# Tuning a nanobody against a Nocardia carrier domain

The target comes from a carrier domain-containing protein of Nocardia.

Target sequence: MTAAFVVGERVSEMFRRGLHVTEIDVDIPLLDYGLDSVRSAELVIELERAFGVEITDAEAAELYTARDVIDCVTTKMGHTGVGA

Starting nanobody: EVQLVESGGGVVQPGGSLRLSCAASGFTLSNYVMYWYRQAAGIERELIASIADGGSTMYVDSVKGRFTISRDNSENTMYLQMNSLRAEDTGLYYCAALDAREGSLALVDDYWGQGTLVTVSS

The target site is largely helical, with hydrophobic residues such as L31 and V44 alongside loop residues G34 to D36, L63 and Y64. Numbering is sequential along each chain and follows no antibody scheme. All structures and effects here come from comparing computed predictions, and none is measured.

## CDR2 and the CDR3 loop

Q: Step 1 is M58Y/G103R/L105F. Binder M58 rests on target D32 and Y33, G103 grazes the surface, and L105 nestles among target L30, L35, V44 and L63. Do these replacements strengthen predicted binding?

A: No, predicted binding gets weaker, and the starting design stays. No reliable complex emerges to show which replacement is responsible.

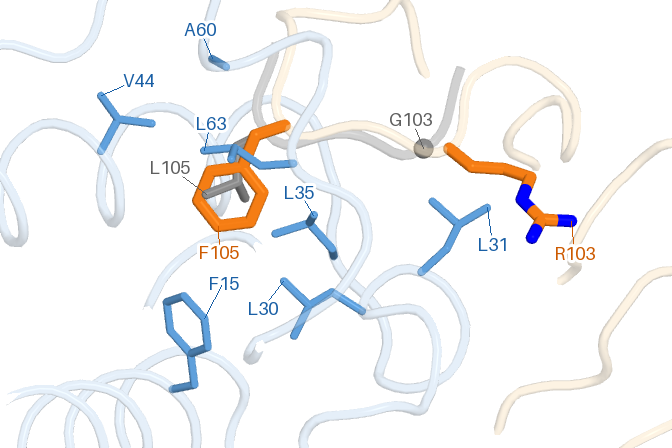
L105F and G103R, with old side chains gray, new ones orange, and target residues including L35, V44 and L63 blue. Throughout, dashed lines are the polar contacts of just the one model drawn; the text counts only contacts that most of the models share.

Q: Step 2 is M58Y alone, changing the methionine against target D32 and Y33. Should I expect it to boost binding?

A: No, expect about the same, so it is not kept. Y58 meets target V21 and Y33, while binder L98 loses target L35. Gains and losses may cancel.

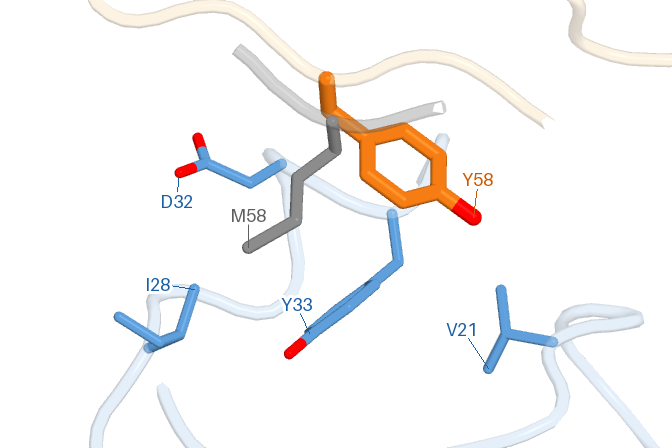
M58Y beside target V21, D32 and Y33.

Q: Step 3 is S104G/L105F/L107P. Binder S104 hydrogen-bonds to target A60, L105 pairs backbones with target A60 and L63, and the L107 backbone bonds to target S40. What affinity change is expected?

A: A predicted decrease, with no dependable binding geometry. Phenylalanine may crowd the site or proline may distort the loop, but neither is tested alone.

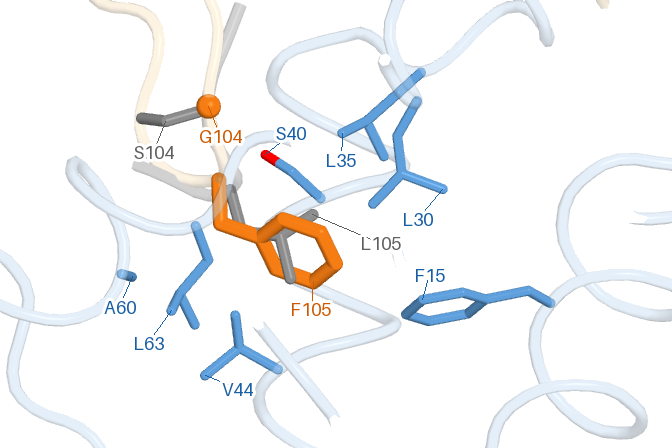
L105F and S104G near target L35, S40, A60 and L63.

Q: Step 4 is D109T, at a CDR3 residue with no lasting target contact. Is this variant worth pursuing for binding?

A: Not by itself, since predicted binding is essentially unchanged. T109 also makes no lasting contact, which may explain the result. The starting design stays.

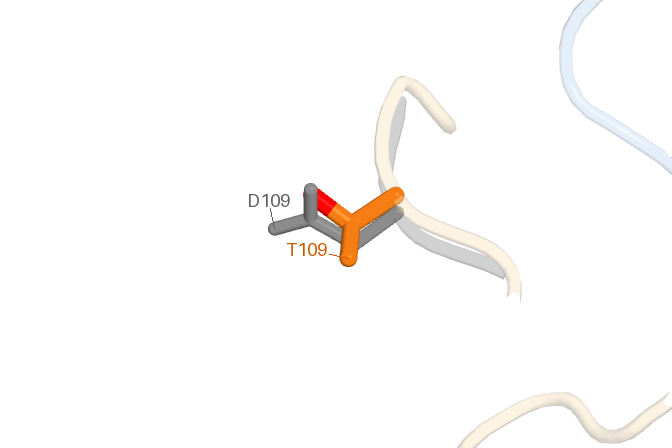
D109T, with no target residue close enough to draw.

Q: Step 5 is M58Y/L98V/D109T. Binder M58 touches target D32 and Y33, L98 touches target L35, and D109 has no steady partner. Is this an improvement or a regression?

A: A large predicted improvement, making this the best design so far. Y58 lies against target V21 and Y33, V98 meets target L31, and T109 remains free. The earlier neutral results suggest that L98V or the combination matters, though the contacts hardly explain so large a gain.

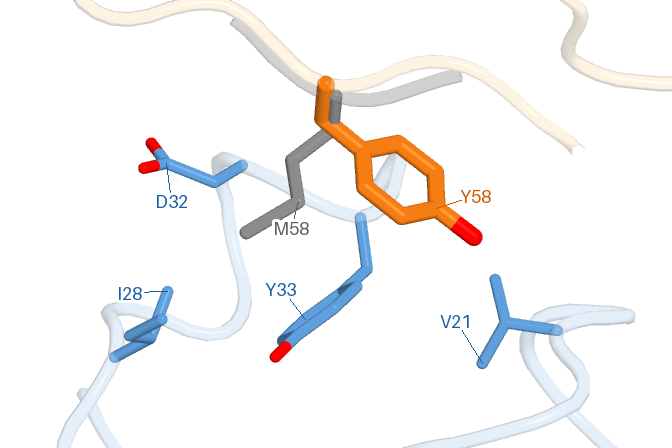
M58Y with target V21, I28, D32 and Y33.

## The CDR3 tip and its supports

Q: Step 6 is A100V/L105W/V108Y. Binder A100 skims target L31 and Y64, L105 occupies the hydrophobic pocket, and V108 skims target S37. Do these replacements strengthen predicted binding?

A: No, predicted binding gets far weaker, and the binder's placement is uncertain. Tryptophan's bulk is a plausible cause, though this step cannot single it out.

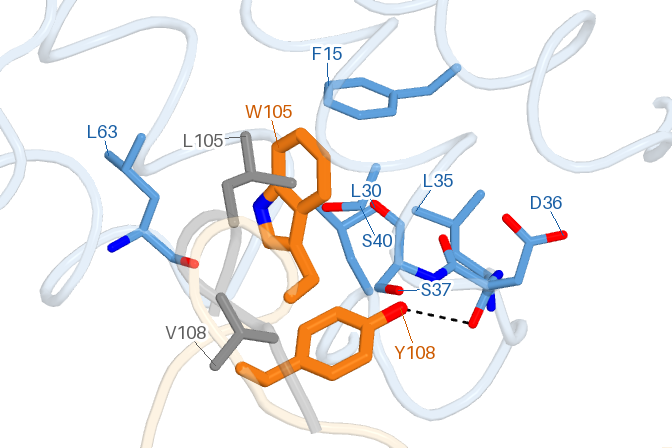
L105W and V108Y near target F15, L35, S37 and L63.

Q: Step 7 is V98T/G103R/S104G. Binder V98 touches target L31, G103 grazes the surface, and S104 bonds to target A60 and rests on target A61 and Y64. Should I expect a boost?

A: Yes, a large boost is predicted, and all three carry forward. T98 has no stable contact, the R103 backbone bonds to target Y64, and G104 pairs backbones with target A61. Binder Y35 shifts from target L31 and G34 to L35 and D36, and binder Y37 gains a hydrogen bond to target D36. Glycine's flexibility may let the binder reseat, but the credit cannot be divided here.

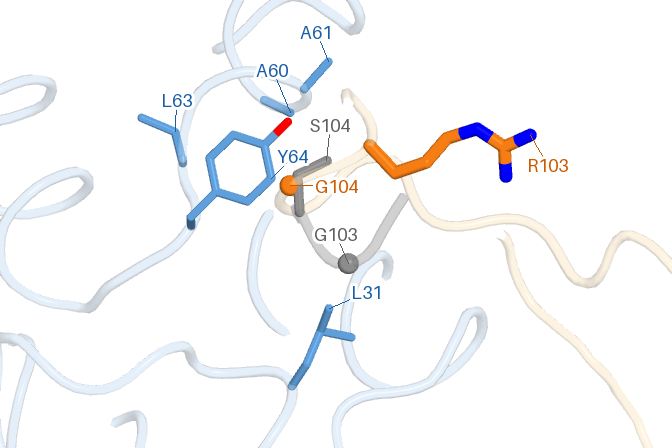
S104G and G103R beside target A60, A61 and Y64.

Q: Step 8 is Y58M/G104M/T109Y. Binder Y58 now hydrogen-bonds to target L19 and R39, G104 to target A61, and T109 to target S37. What affinity change is expected?

A: A large predicted decrease, without a trustworthy complex. Lost tyrosine bonds or added bulk in CDR3 could each contribute.

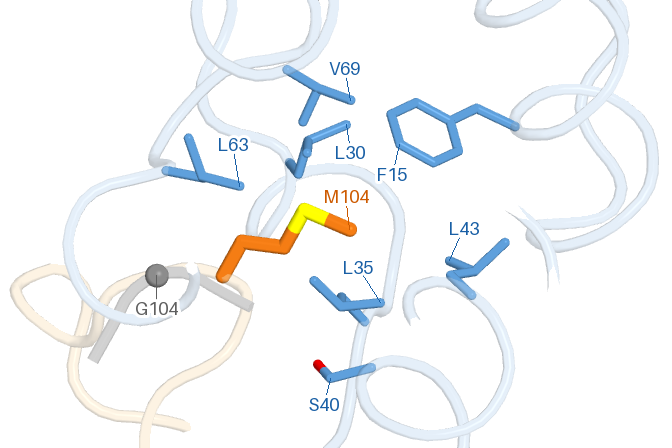
G104M with target F15, L35, L43 and L63.

Q: Step 9 is L105W alone. Binder L105 sits among target L35, S40, V44, A60 and L63. Is this variant worth pursuing?

A: No, it is predicted to bind far worse and finds no convincing fit. The pocket probably suits leucine's size and shape, consistent with the decline of every variant carrying phenylalanine or tryptophan here.

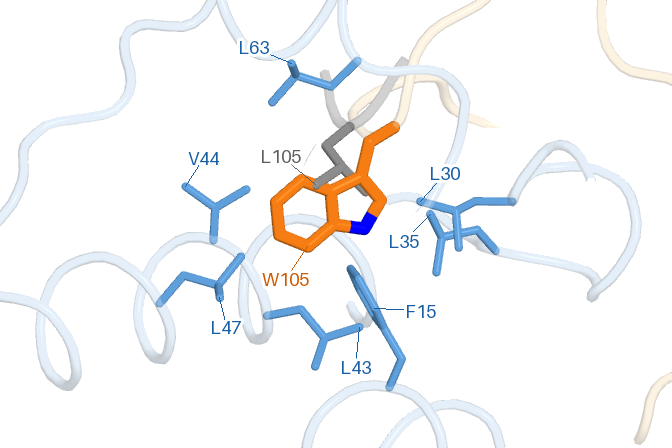
L105W among target F15, L35, V44 and L63.

Q: Step 10 is A100W/A106I/V108T. Binder A100 brushes target L31 and Y64, A106 rests on target A60 and A61, and V108 brushes target S37. Is this an improvement or a regression over the best design so far?

A: A large predicted regression. W100 presses on target L31, L35 and Y64, I106 adds target D57, and T108 stays peripheral. These contacts do not explain the loss, and touching more need not mean fitting better.

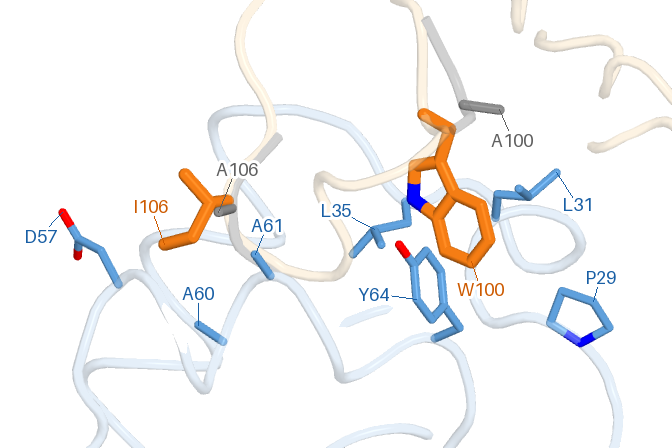
A106I and A100W near target L31, D57, A61 and Y64.

Q: Step 11 is E102R. The backbone of binder E102 hydrogen-bonds to target Y64. Does this replacement strengthen predicted binding?

A: No, predicted binding gets weaker. R102 holds no consistent contact, so the charge reversal may shift the loop.

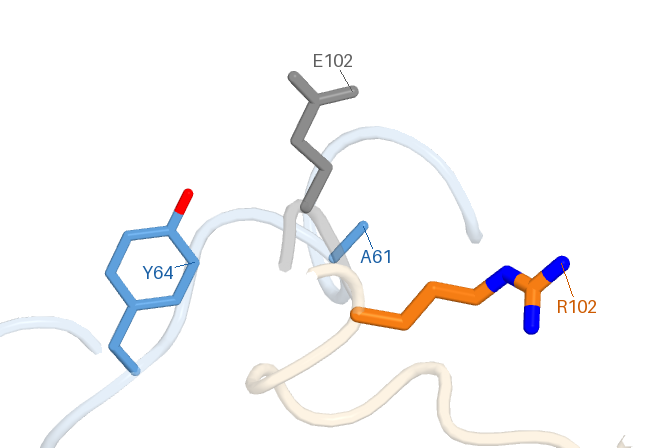
E102R beside target A61 and Y64.

## Contacts around the target's loops

Q: Step 12 is Y35K. Binder Y35, in CDR1, lies on target L35 and D36 and bonds to the L35 backbone. Should I expect a boost?

A: No, expect a steep decline, with no well-defined placement. Although target D36 is acidic, lysine's charge apparently cannot replace tyrosine's ring and hydroxyl.

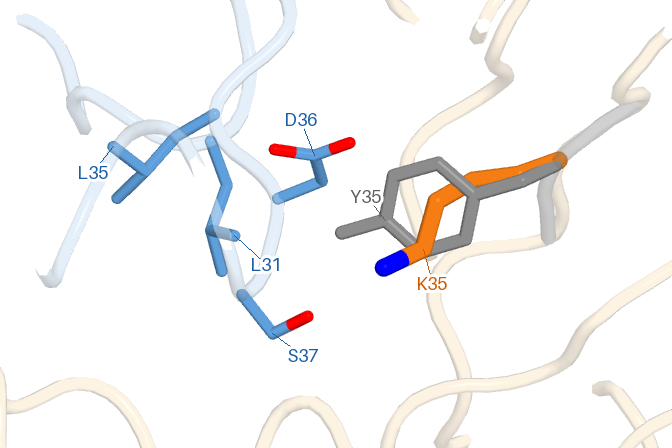
Y35K laid onto the earlier design's pose, near target L35 and D36.

Q: Step 13 is R103N/L107I/T109V. The binder's R103 backbone bonds to target Y64, L107 covers target L31, L35 to S37 and S40, and T109 bonds to target S37. What affinity change is expected?

A: A predicted decrease. I107 keeps leucine's partners and adds a backbone bond to target S40, but N103 and V109 only graze the target. Their lost hydrogen bonds may outweigh gains elsewhere.

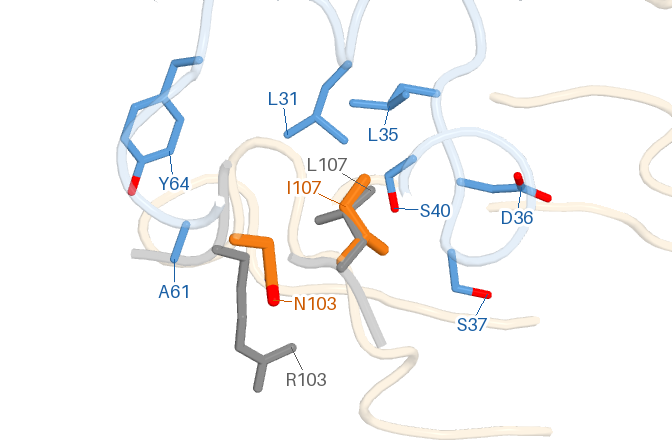
L107I and R103N with target L35, S37, S40 and Y64.

Q: Step 14 is A52S/S56R/L107A. Binder A52 skims target L31 and D32, S56 hydrogen-bonds to target D32, and L107 covers the patch around target L35. Is this variant worth pursuing?

A: No, it is predicted to bind far worse. S52 bonds to target D32 and R56 touches target I28 and D32, but A107 retains only packing against target D36, plus a backbone bond to target S40. Lost hydrophobic cover may contribute, as may repulsion from binder D53, now near target D32.

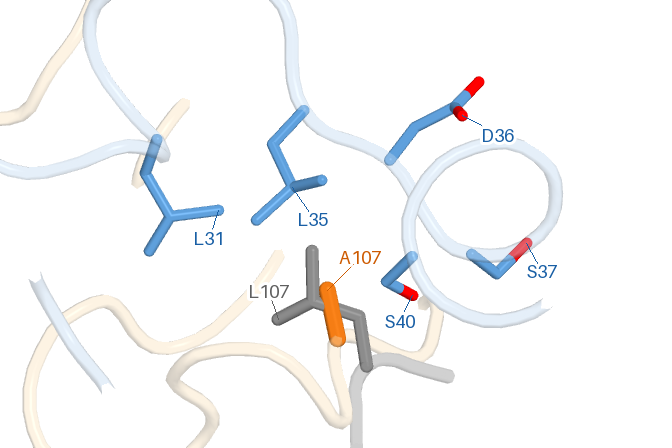
L107A beside target L31, L35, D36, S37 and S40.

Q: Step 15 is Y58V. Binder Y58 lies against target V21, Y33, G34 and R39, and bonds to target L19 and R39. Is this an improvement or a regression?

A: A large predicted regression, leaving no reliable complex. Valine probably lacks the reach of tyrosine or methionine, and its side chain cannot hydrogen-bond.

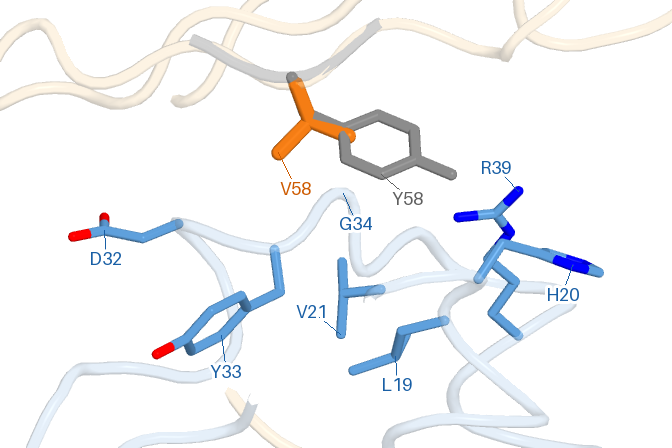
Y58V near target L19, V21, Y33 and R39.

Q: Step 16 is R103G. Binder R103 bonds to target Y64 through its backbone. Does this replacement strengthen predicted binding?

A: Yes, it strengthens predicted binding and is kept. G103 preserves that bond, and binder R101 takes over from E102 in bonding to target Y64, although G104 loses its bond to target A61 and L107 leaves target L31. Glycine may ease the turn. This also suggests that step 7 owes its gain to V98T, S104G or both.

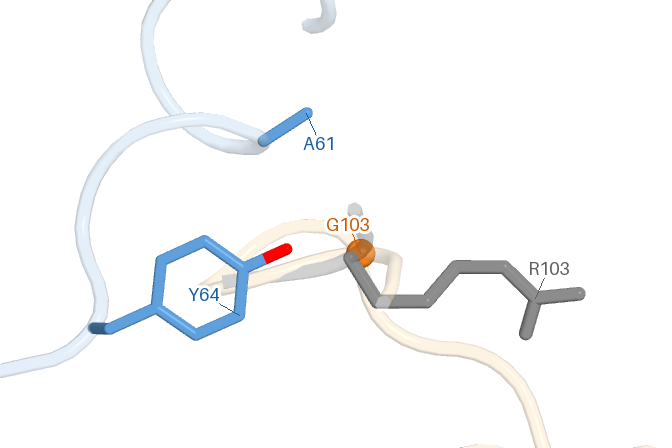
R103G beside target A61 and Y64.

## The whole interface

The overall best design comes from step 16. It differs from the start by M58Y/L98T/S104G/D109T and is predicted to bind far better, with a confidently modelled interface.

Final sequence: EVQLVESGGGVVQPGGSLRLSCAASGFTLSNYVMYWYRQAAGIERELIASIADGGSTYYVDSVKGRFTISRDNSENTMYLQMNSLRAEDTGLYYCAATDAREGGLALVTDYWGQGTLVTVSS

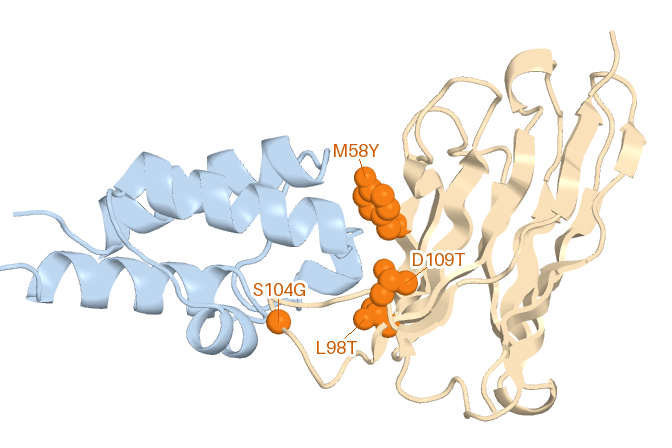
The final complex, with the target pale blue, the binder pale orange, and side chains that differ from the start as orange spheres.

The predictions favor a CDR3 anchored by leucines, with binder L105 in the pocket lined by target L35, V44 and L63, and L107 over target L35 to S37. Small residues at binder positions 103, 104 and 106 appear to suit a loop whose backbone bonds to target S40, A60, L63 and Y64. Threonines at binder positions 98 and 109 accompany the gains, but their roles remain unclear.

Around that core, the predictions favor tyrosines that both pack and hydrogen-bond: binder Y35 at target L35 and D36, and binder Y58 at target V21, Y33 and R39. Binder Y37 and S56 add bonds to target D36 and D32, respectively.

In the binder, the predictions disfavor large aromatics at 105, lysine at 35, valine at 58 and arginine at 102 or 103. Shrinking L107 or adding bulk around the CDR3 tip also looks unfavorable, though that evidence comes only from combined replacements.